Researcher: The target is serine acetyltransferase from Pseudomonas viridiflava: METLSTLVHRTLRHYDQEAFLYVKNLVTSALLECCSVEEFKELQQTDSVNCIAEKSYEDLLVFSQKDPAAGGDPLYIAKNYTSYAAVLHYRVAHWVHMNHRPNACHSAAQSLAASISRRGKMLSGAEIDFRSRIGSRFVIDHCVGTVIGKTTVIGND

The starting minibinder is: NNGRPYTPEEREALSILRNGLTWYQRYLARLAADGVAPDDPRSVDTREQIADTEAAIRQVENA

Structure prediction before any mutation:
């Protein structure tokens, strides 16, 4: 007789809930460091963390697929890869840039997005402008010293 | 399950399976929105994962 844990594991071959929840933690951590109390409350009234985390998790799956040394362990990559941290912070900052609408002050959203991008640059050594348009499932390999400018457009995959 | 309460193990399994199902459904929708063809291996695999997950949920619900 198959245990329920074994059934779940063999059924969900590409959804690792622990890794996904860790990505949500990373998204939340970036927001908490950079948001005022009021900004974070506003963001919590939306599905922002889940939306950002889902897209960031798609990036993580591609990192996992392209790195045989990680052995298909997305949690290890989410915890330990500075290149993933760079991409994740871009996703958070870009989402804020495109979607966060504080009251009458649109420059506050741009300032918040810049703060998040600065955090990503500090953690990773990569400078990915939050205004660049990068499609789904994005991976960078050698992130220290990478610069992606504000007018950059990168498609999916 | 004919109305009996789920065990803690059953509740956990259902929770994880349902979360995974939701993620796969949204992922498939994003692949389509990104222009990925229905016959692309990722789209095919995701539809298989959805079907397998639905079957697993029914298996736990009917235990």
């Amino acid at each position: 007789m198959e245990t329920l844990s074994t059934l779940v594991h063999r059924t969900l071959r590409h959804y690792d809930q622990e890794a996904f929840l860790y990505v949500k933690n990373l998204v939340t951590s970036a927001l908490l460091e950079c948001c005022s109390v009021e900004e974070f409350k506003e963001l919590q009234q939306t599905d922002s963390v889940n939306c950002i985390a889902e897209k960031s998790y798609e990036d993580l799956l591609v990192f996992s697929q392209k790195d045989p040394a990680a052995g298909g362990d997305p949690l290890y990559i989410a915890k330990n890869y500075t290149s993933y941290a760079a991409v994740l912070h871009y996703r958070v900052a870009h989402w804020v840039h495109m979607n966060h609408r504080p009251n009458a002050c649109h420059s506050a959203a741009q300032s918040l997005a810049a703060s998040i991008s600065r955090r990503g640059k500090m953690l990773s050594g990569a400078e990915i402008d939050f205004r660049s348009r990068i499609g789904s499932r994005f991976v960078i390999d050698h992130c220290v010293g990478t610069v992606i400018g504000k007018t950059t457009v990168i498609g999916n995959d | 399950n004919n109305g009996r309460p789920y065990t803690p193990e059953e509740r956990e399994a259902l929770s994880i399976l349902r979360n995974g199902l939701t993620w796969y459904q949204r992922y498939l929708a994003r692949l389509a929105a990104d222009g990925v063809a229905p016959d692309d291996p990722r789209s095919v695999d995701t539809r298989e994962q959805i079907a397998d997950t639905e079957a697993a949920i029914r298996q736990v619900e009917n235990a």

Modeller: Every structure and binding outcome here is computed, not measured.

Researcher: Could the binder substitution W23F weaken the interaction?

Modeller: Unlikely; predicted binding stays similar. The smaller ring, on the first helix, keeps target Tyr15 and Tyr57 but loses Phe20 and Leu61, so tryptophan's extra reach seems dispensable. The starting design remains the current lead.

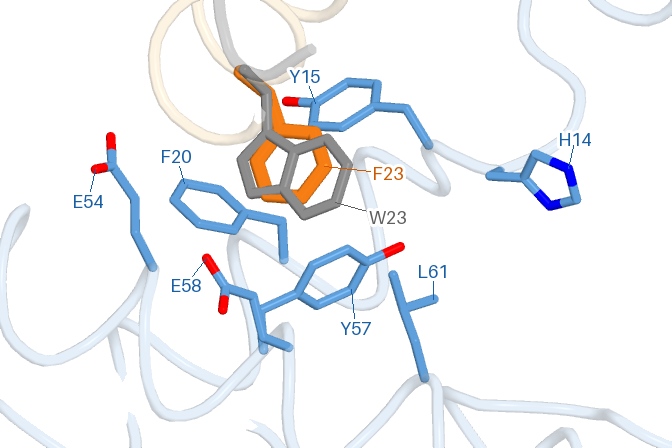
W23F near target Tyr15, Phe20, Tyr57 and Leu61, with the old side chain gray, the new orange and target residues blue. In every panel, a dashed line is a polar contact in that particular model; the text goes by what most predictions agree on, which may be fewer bonds.

Researcher: Should I prioritize E10G, L17V, R30M and D45E together?

Modeller: No, predicted binding falls, and no reliable complex emerges. Methionine cannot replace binder Arg30's salt bridges to target Glu54 and Glu58, and glycine removes the side chain resting on target Leu4, but any of the four could be responsible.

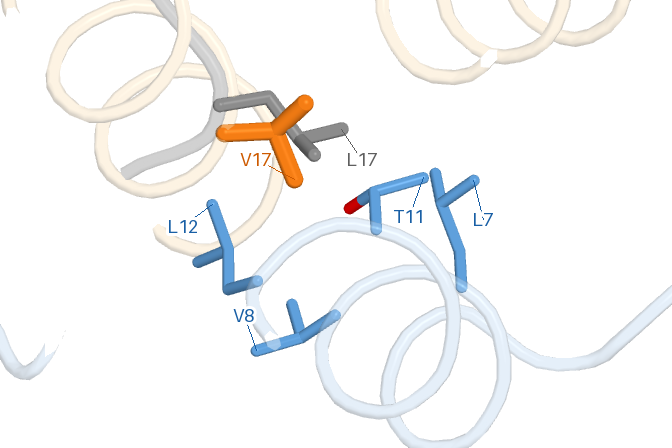
L17V beside target Val8, Thr11 and Leu12.

Researcher: In which direction does G20N push binding?

Modeller: Sharply downward, in the prediction. Binder Gly20, on the first helix, only grazes target Leu12 and Tyr15. The variant's placement is uncertain, but I infer that the helix passes too close there to fit asparagine.

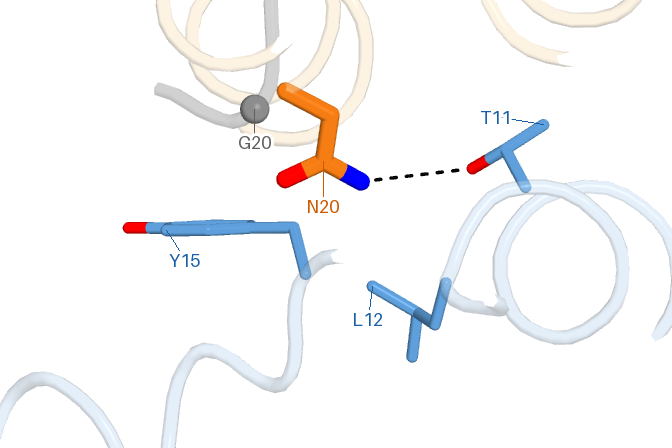
G20N beside target Thr11, Leu12 and Tyr15.

Researcher: True or false: A56P with V60A would outperform the current lead.

Modeller: False, it is expected to underperform, with no dependable docking. On the binder's second helix, Ala56 rests against target Thr11, and Val60 skims target Leu4 and Leu7. Proline may distort that helix, though its effect isn't isolated.

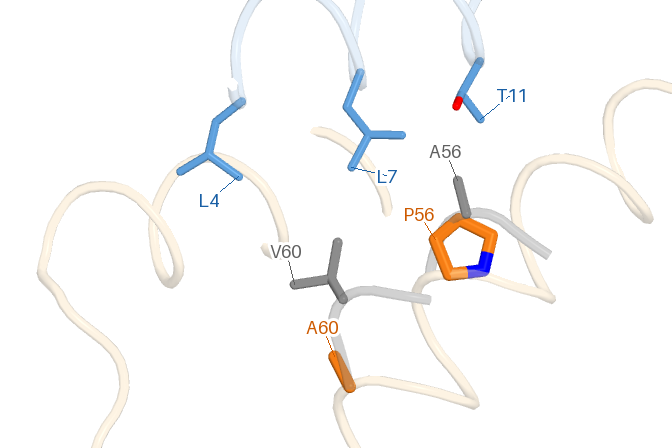
A56P and V60A near target Leu4, Leu7 and Thr11.

Researcher: Is Y27R expected to keep, gain or lose binding?

Modeller: To keep it, so it isn't adopted. Binder Tyr27, on the first helix, lies against target Glu58. Arginine hardly reaches that residue despite their opposite charges, and binder Tyr24 loses its hydrogen bonds to the target backbone.

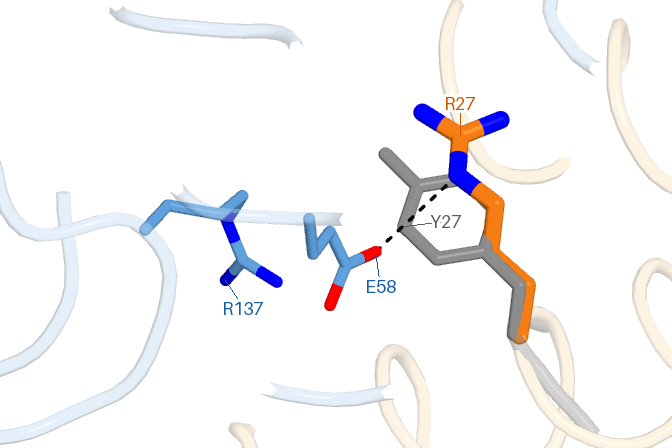
Y27R near target Glu58 and Arg137.

Researcher: Is binding impaired by L17W, N19G, D34E and D45N?

Modeller: Yes, predicted binding is severely impaired, and the new contacts are uncertain. Tryptophan may overfill binder Leu17's space among target Val8, Thr11 and Leu12, while glycine forfeits a side-chain hydrogen bond to target Gln17. The four effects can't be separated.

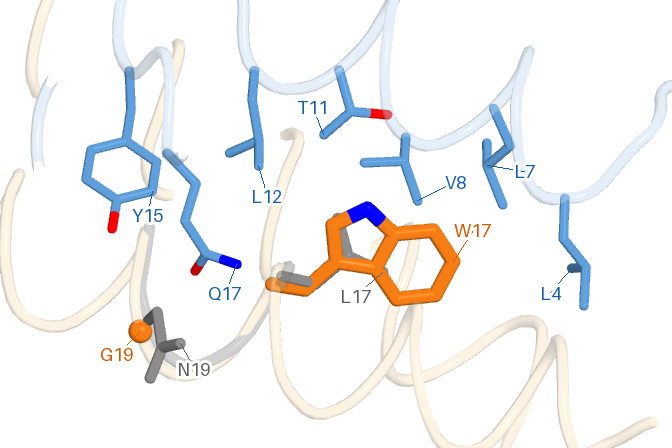
L17W and N19G, overlaid on the earlier design's pose, near target Val8, Leu12 and Gln17.

Researcher: Could T53L with Q59V weaken the interaction?

Modeller: Yes, it is predicted to, leaving no trustworthy arrangement. On the binder's second helix, Thr53 meets target Leu12 and Gln59 brushes target Leu7. Leucine might be too bulky there, or valine might suit the helix poorly.

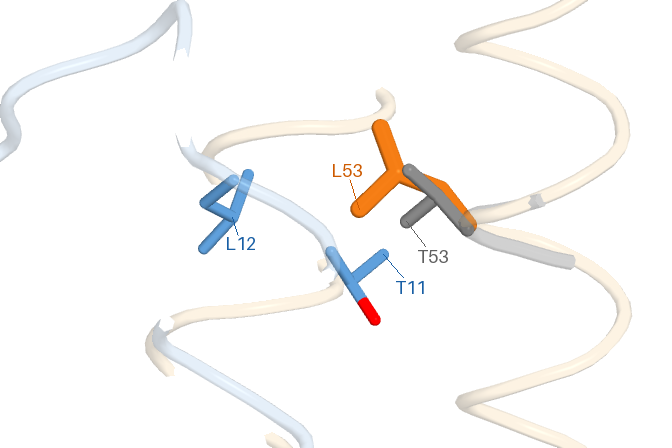
T53L beside target Thr11 and Leu12.

Researcher: Should I prioritize Y27F?

Modeller: No particular reason; computed binding is about the same. Phenylalanine leans on target Glu58 as tyrosine does, suggesting that the hydroxyl adds little.

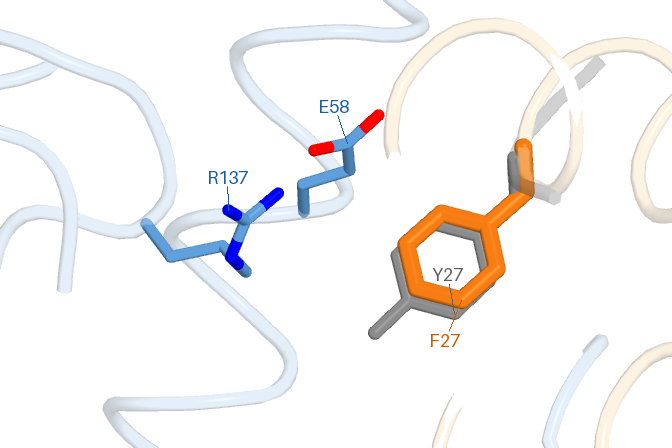
Y27F near target Glu58 and Arg137.

Researcher: Which way do N19T, G20M, Q49H and Q59M push binding?

Modeller: Far downward, by prediction, with no settled binding mode. Methionine at binder position 20 fits the crowding suspected for G20N, but the hydrogen bonds from binder Asn19 to target Gln17, and from binder Gln49 to target Arg13's backbone, are also at risk.

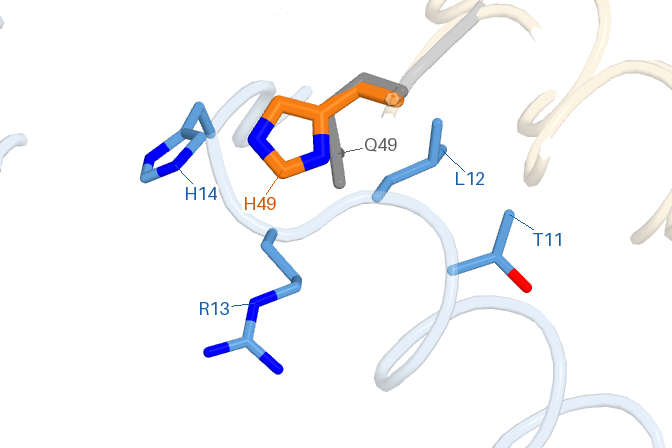
Q49H, overlaid on the earlier design's pose, near target Arg13 and His14.

Researcher: True or false: A13Y, N19Y, Y27H and A56F together would beat the current lead.

Modeller: False, predicted binding is much weaker, and the complex is unresolved. Binder Ala13 and Ala56 sit against target Leu4 and Thr11, respectively. Aromatic rings there could hold the helices off the surface, though the other substitutions may contribute.

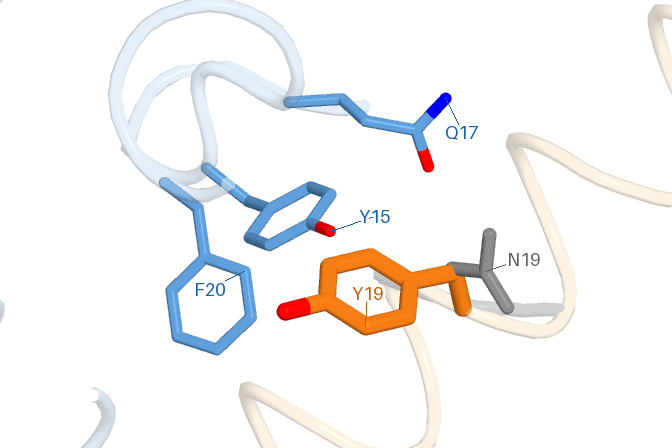
N19Y, overlaid on the earlier design's pose, near target Tyr15, Gln17 and Phe20.

Researcher: Would L17V with Y27L keep, gain or lose binding?

Modeller: It is expected to lose a great deal, with no reliable placement. Valine, shorter and less suited to helices, may fail to reproduce binder Leu17's fit against target Val8, Thr11 and Leu12. Losing the ring beside target Glu58 could matter too.

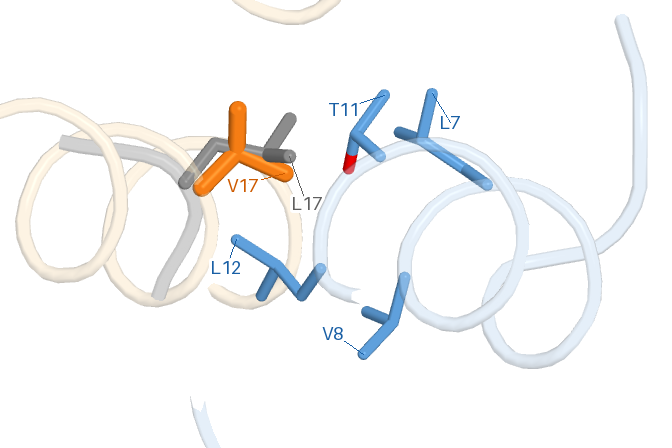
L17V near target Leu7, Val8, Thr11 and Leu12.

Researcher: Is binding impaired by R42I with Q49E?

Modeller: Not at all; predicted binding is enhanced, and this variant replaces the starting design as the current lead. Both positions are on the second helix. Isoleucine gives up a salt bridge to target Asp157 but removes a positive charge beside target Arg137. Binder Glu49 hydrogen-bonds to target His14 instead of Arg13's backbone, while binder Asp45 loses its bond to that histidine. Less repulsion, the new bond or both could explain the gain.

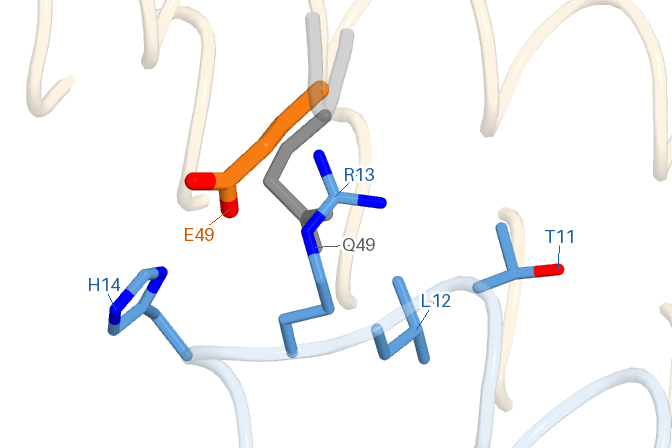
Q49E beside target Arg13 and His14.

Researcher: Could N19D weaken the interaction?

Modeller: Unlikely; modelled binding stays similar, so the current lead stands. Aspartate, nearly asparagine's shape, preserves the first helix's contact with target Tyr15 and hydrogen bond to target Gln17.

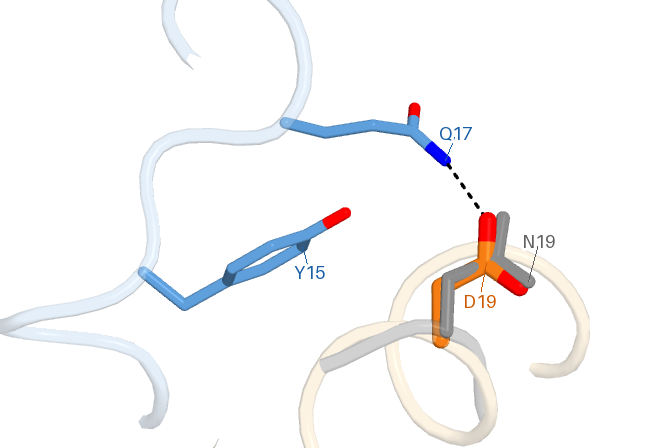
N19D beside target Tyr15 and Gln17.

Researcher: Should I prioritize Y27R on this background?

Modeller: Yes, predicted binding rises, and it joins the current lead. Arginine now forms a salt bridge with target Glu58, which tyrosine cannot. Binder Asp34 also loses its unfavorable closeness to that glutamate, along with its salt bridge to target Arg137. Since Y27R is neutral in the earlier trial, its benefit apparently depends on R42I, Q49E or both.

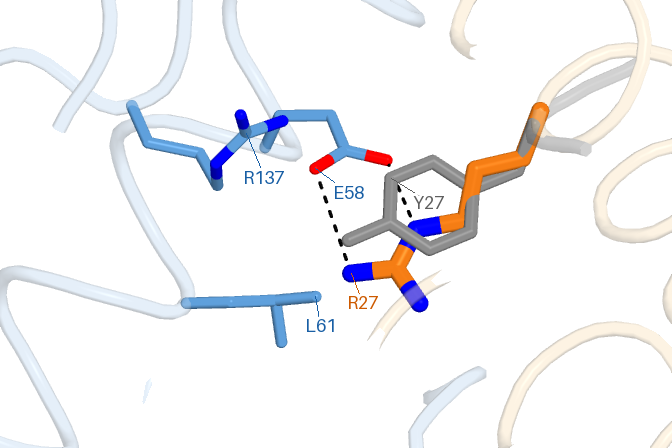
Y27R near target Glu58, Leu61 and Arg137.

Researcher: In which direction do E10T, N19D, Y24F and D45P push binding?

Modeller: Downward, as modelled. Binder Thr10 scarcely reaches target Leu4, and binder Asp19 loses contact with target Tyr15. Phenylalanine still touches target His14 and Tyr15 but cannot hydrogen-bond to their backbone. Proline drops a bond to that histidine and may disturb the second helix. No single cause is established.

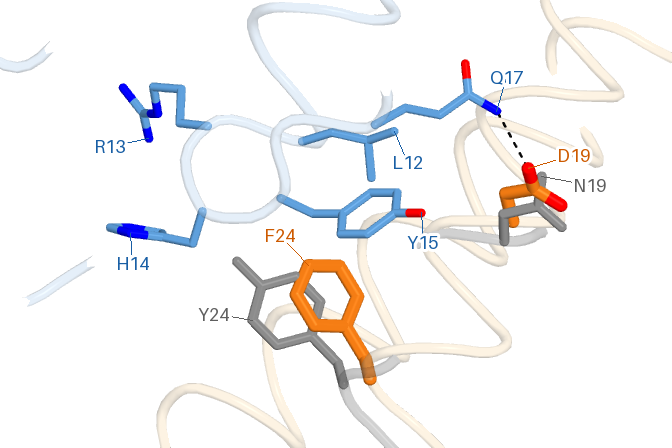
Y24F and N19D near target His14, Tyr15 and Gln17.

Researcher: True or false: N19D, W23F, Y24L and A37S together would outperform the current lead.

Modeller: True, as predicted, and all four carry forward. Binder Asp19 keeps asparagine's contacts, and Phe23 nestles among target Tyr15, Phe20, Glu54 and Tyr57. Binder Leu24 surrenders tyrosine's bonds to the target backbone, and Ser37, in a loop, makes no lasting contact. Meanwhile binder Arg27 reaches target His14, and binder Glu49 gains target Leu12 and trades its salt bridge with target Arg13 for a backbone hydrogen bond. Smaller side chains may let their neighbors settle closer, but the credit belongs to the set.

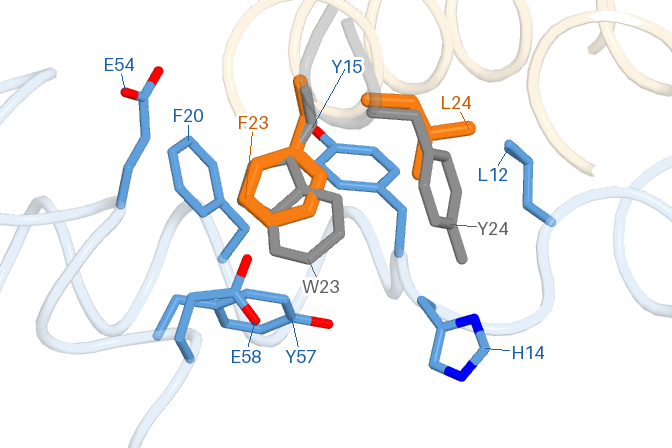
W23F and Y24L near target Leu12, Tyr15, Phe20 and Tyr57.

Researcher: Is E48R expected to keep, gain or lose binding?

Modeller: To keep it, leaving the current lead unchanged. Binder Glu48, on the second helix, only brushes target Arg13, and arginine finds no stable partner, so this position seems peripheral.

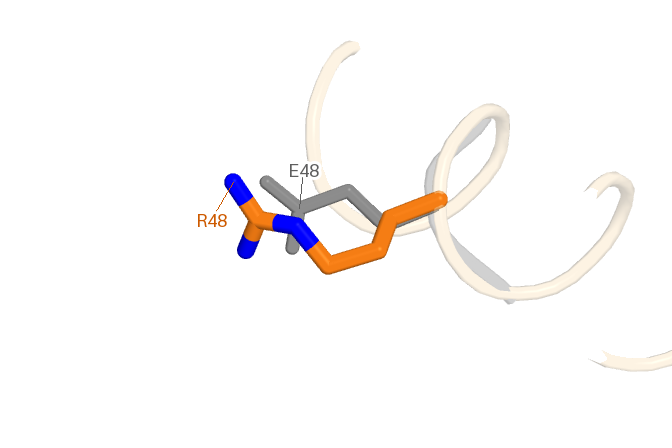
E48R, with no target residue close enough to draw.

Researcher: Is binding impaired by I16L, F23Y, D52E and A56Y?

Modeller: Yes, greatly, according to the prediction. Yet the substituted positions keep most of their partners. Binder Tyr23 loses target Phe20 and hydrogen-bonds to target Glu58, and binder Leu17 loses target Thr11. These modest shifts don't explain so large a drop.

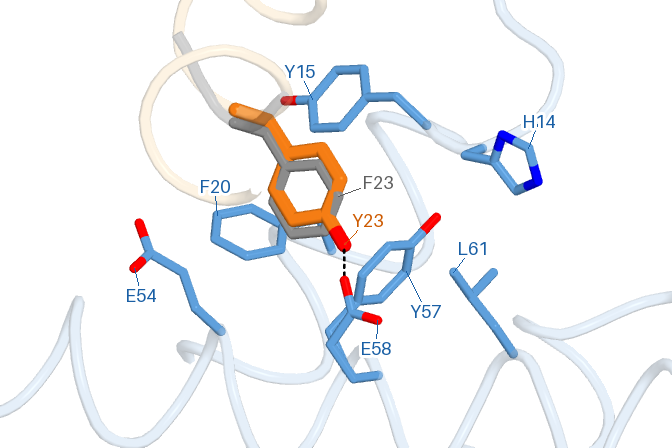
F23Y near target Tyr15, Phe20, Tyr57 and Glu58.

Researcher: Which design is best overall?

Modeller: The one carrying N19D, W23F, Y24L, Y27R, A37S, R42I and Q49E, predicted to bind far better than the start, with a confidently modelled interface: NNGRPYTPEEREALSILRDGLTFLQRRLARLAADGVSPDDPISVDTREEIADTEAAIRQVENA

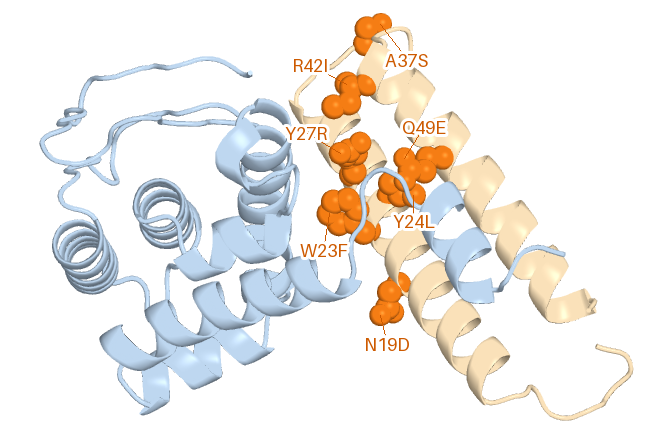
The final complex, with the target pale blue, the binder pale orange and side chains that differ from the start as orange spheres.

Researcher: What does this target want from a binder?

Modeller: The predictions favor a close, largely nonpolar fit along target Leu4 to Leu12, supplied by binder Ala13, Ile16, Leu17, Thr53 and Ala56, with glycine at 20. Binder position 19 takes asparagine or aspartate to hydrogen-bond with target Gln17, and 23 takes phenylalanine or tryptophan against target Tyr15 and Tyr57.

Around that core, they favor complementary charge. Binder Arg26, Arg27 and Arg30 face the target's acidic Asp47, Glu54 and Glu58, while binder Asp45, Glu49 and Asp52 gather around target Arg13 and His14. Arginine at 27 helps only in the background with Glu49 and an uncharged Ile42.

They argue against enlarging binder Gly20. Less certainly, because these substitutions come in groups, they also disfavor proline in the second helix, valine or tryptophan at 17, and bulky residues at 13, 53 and 56.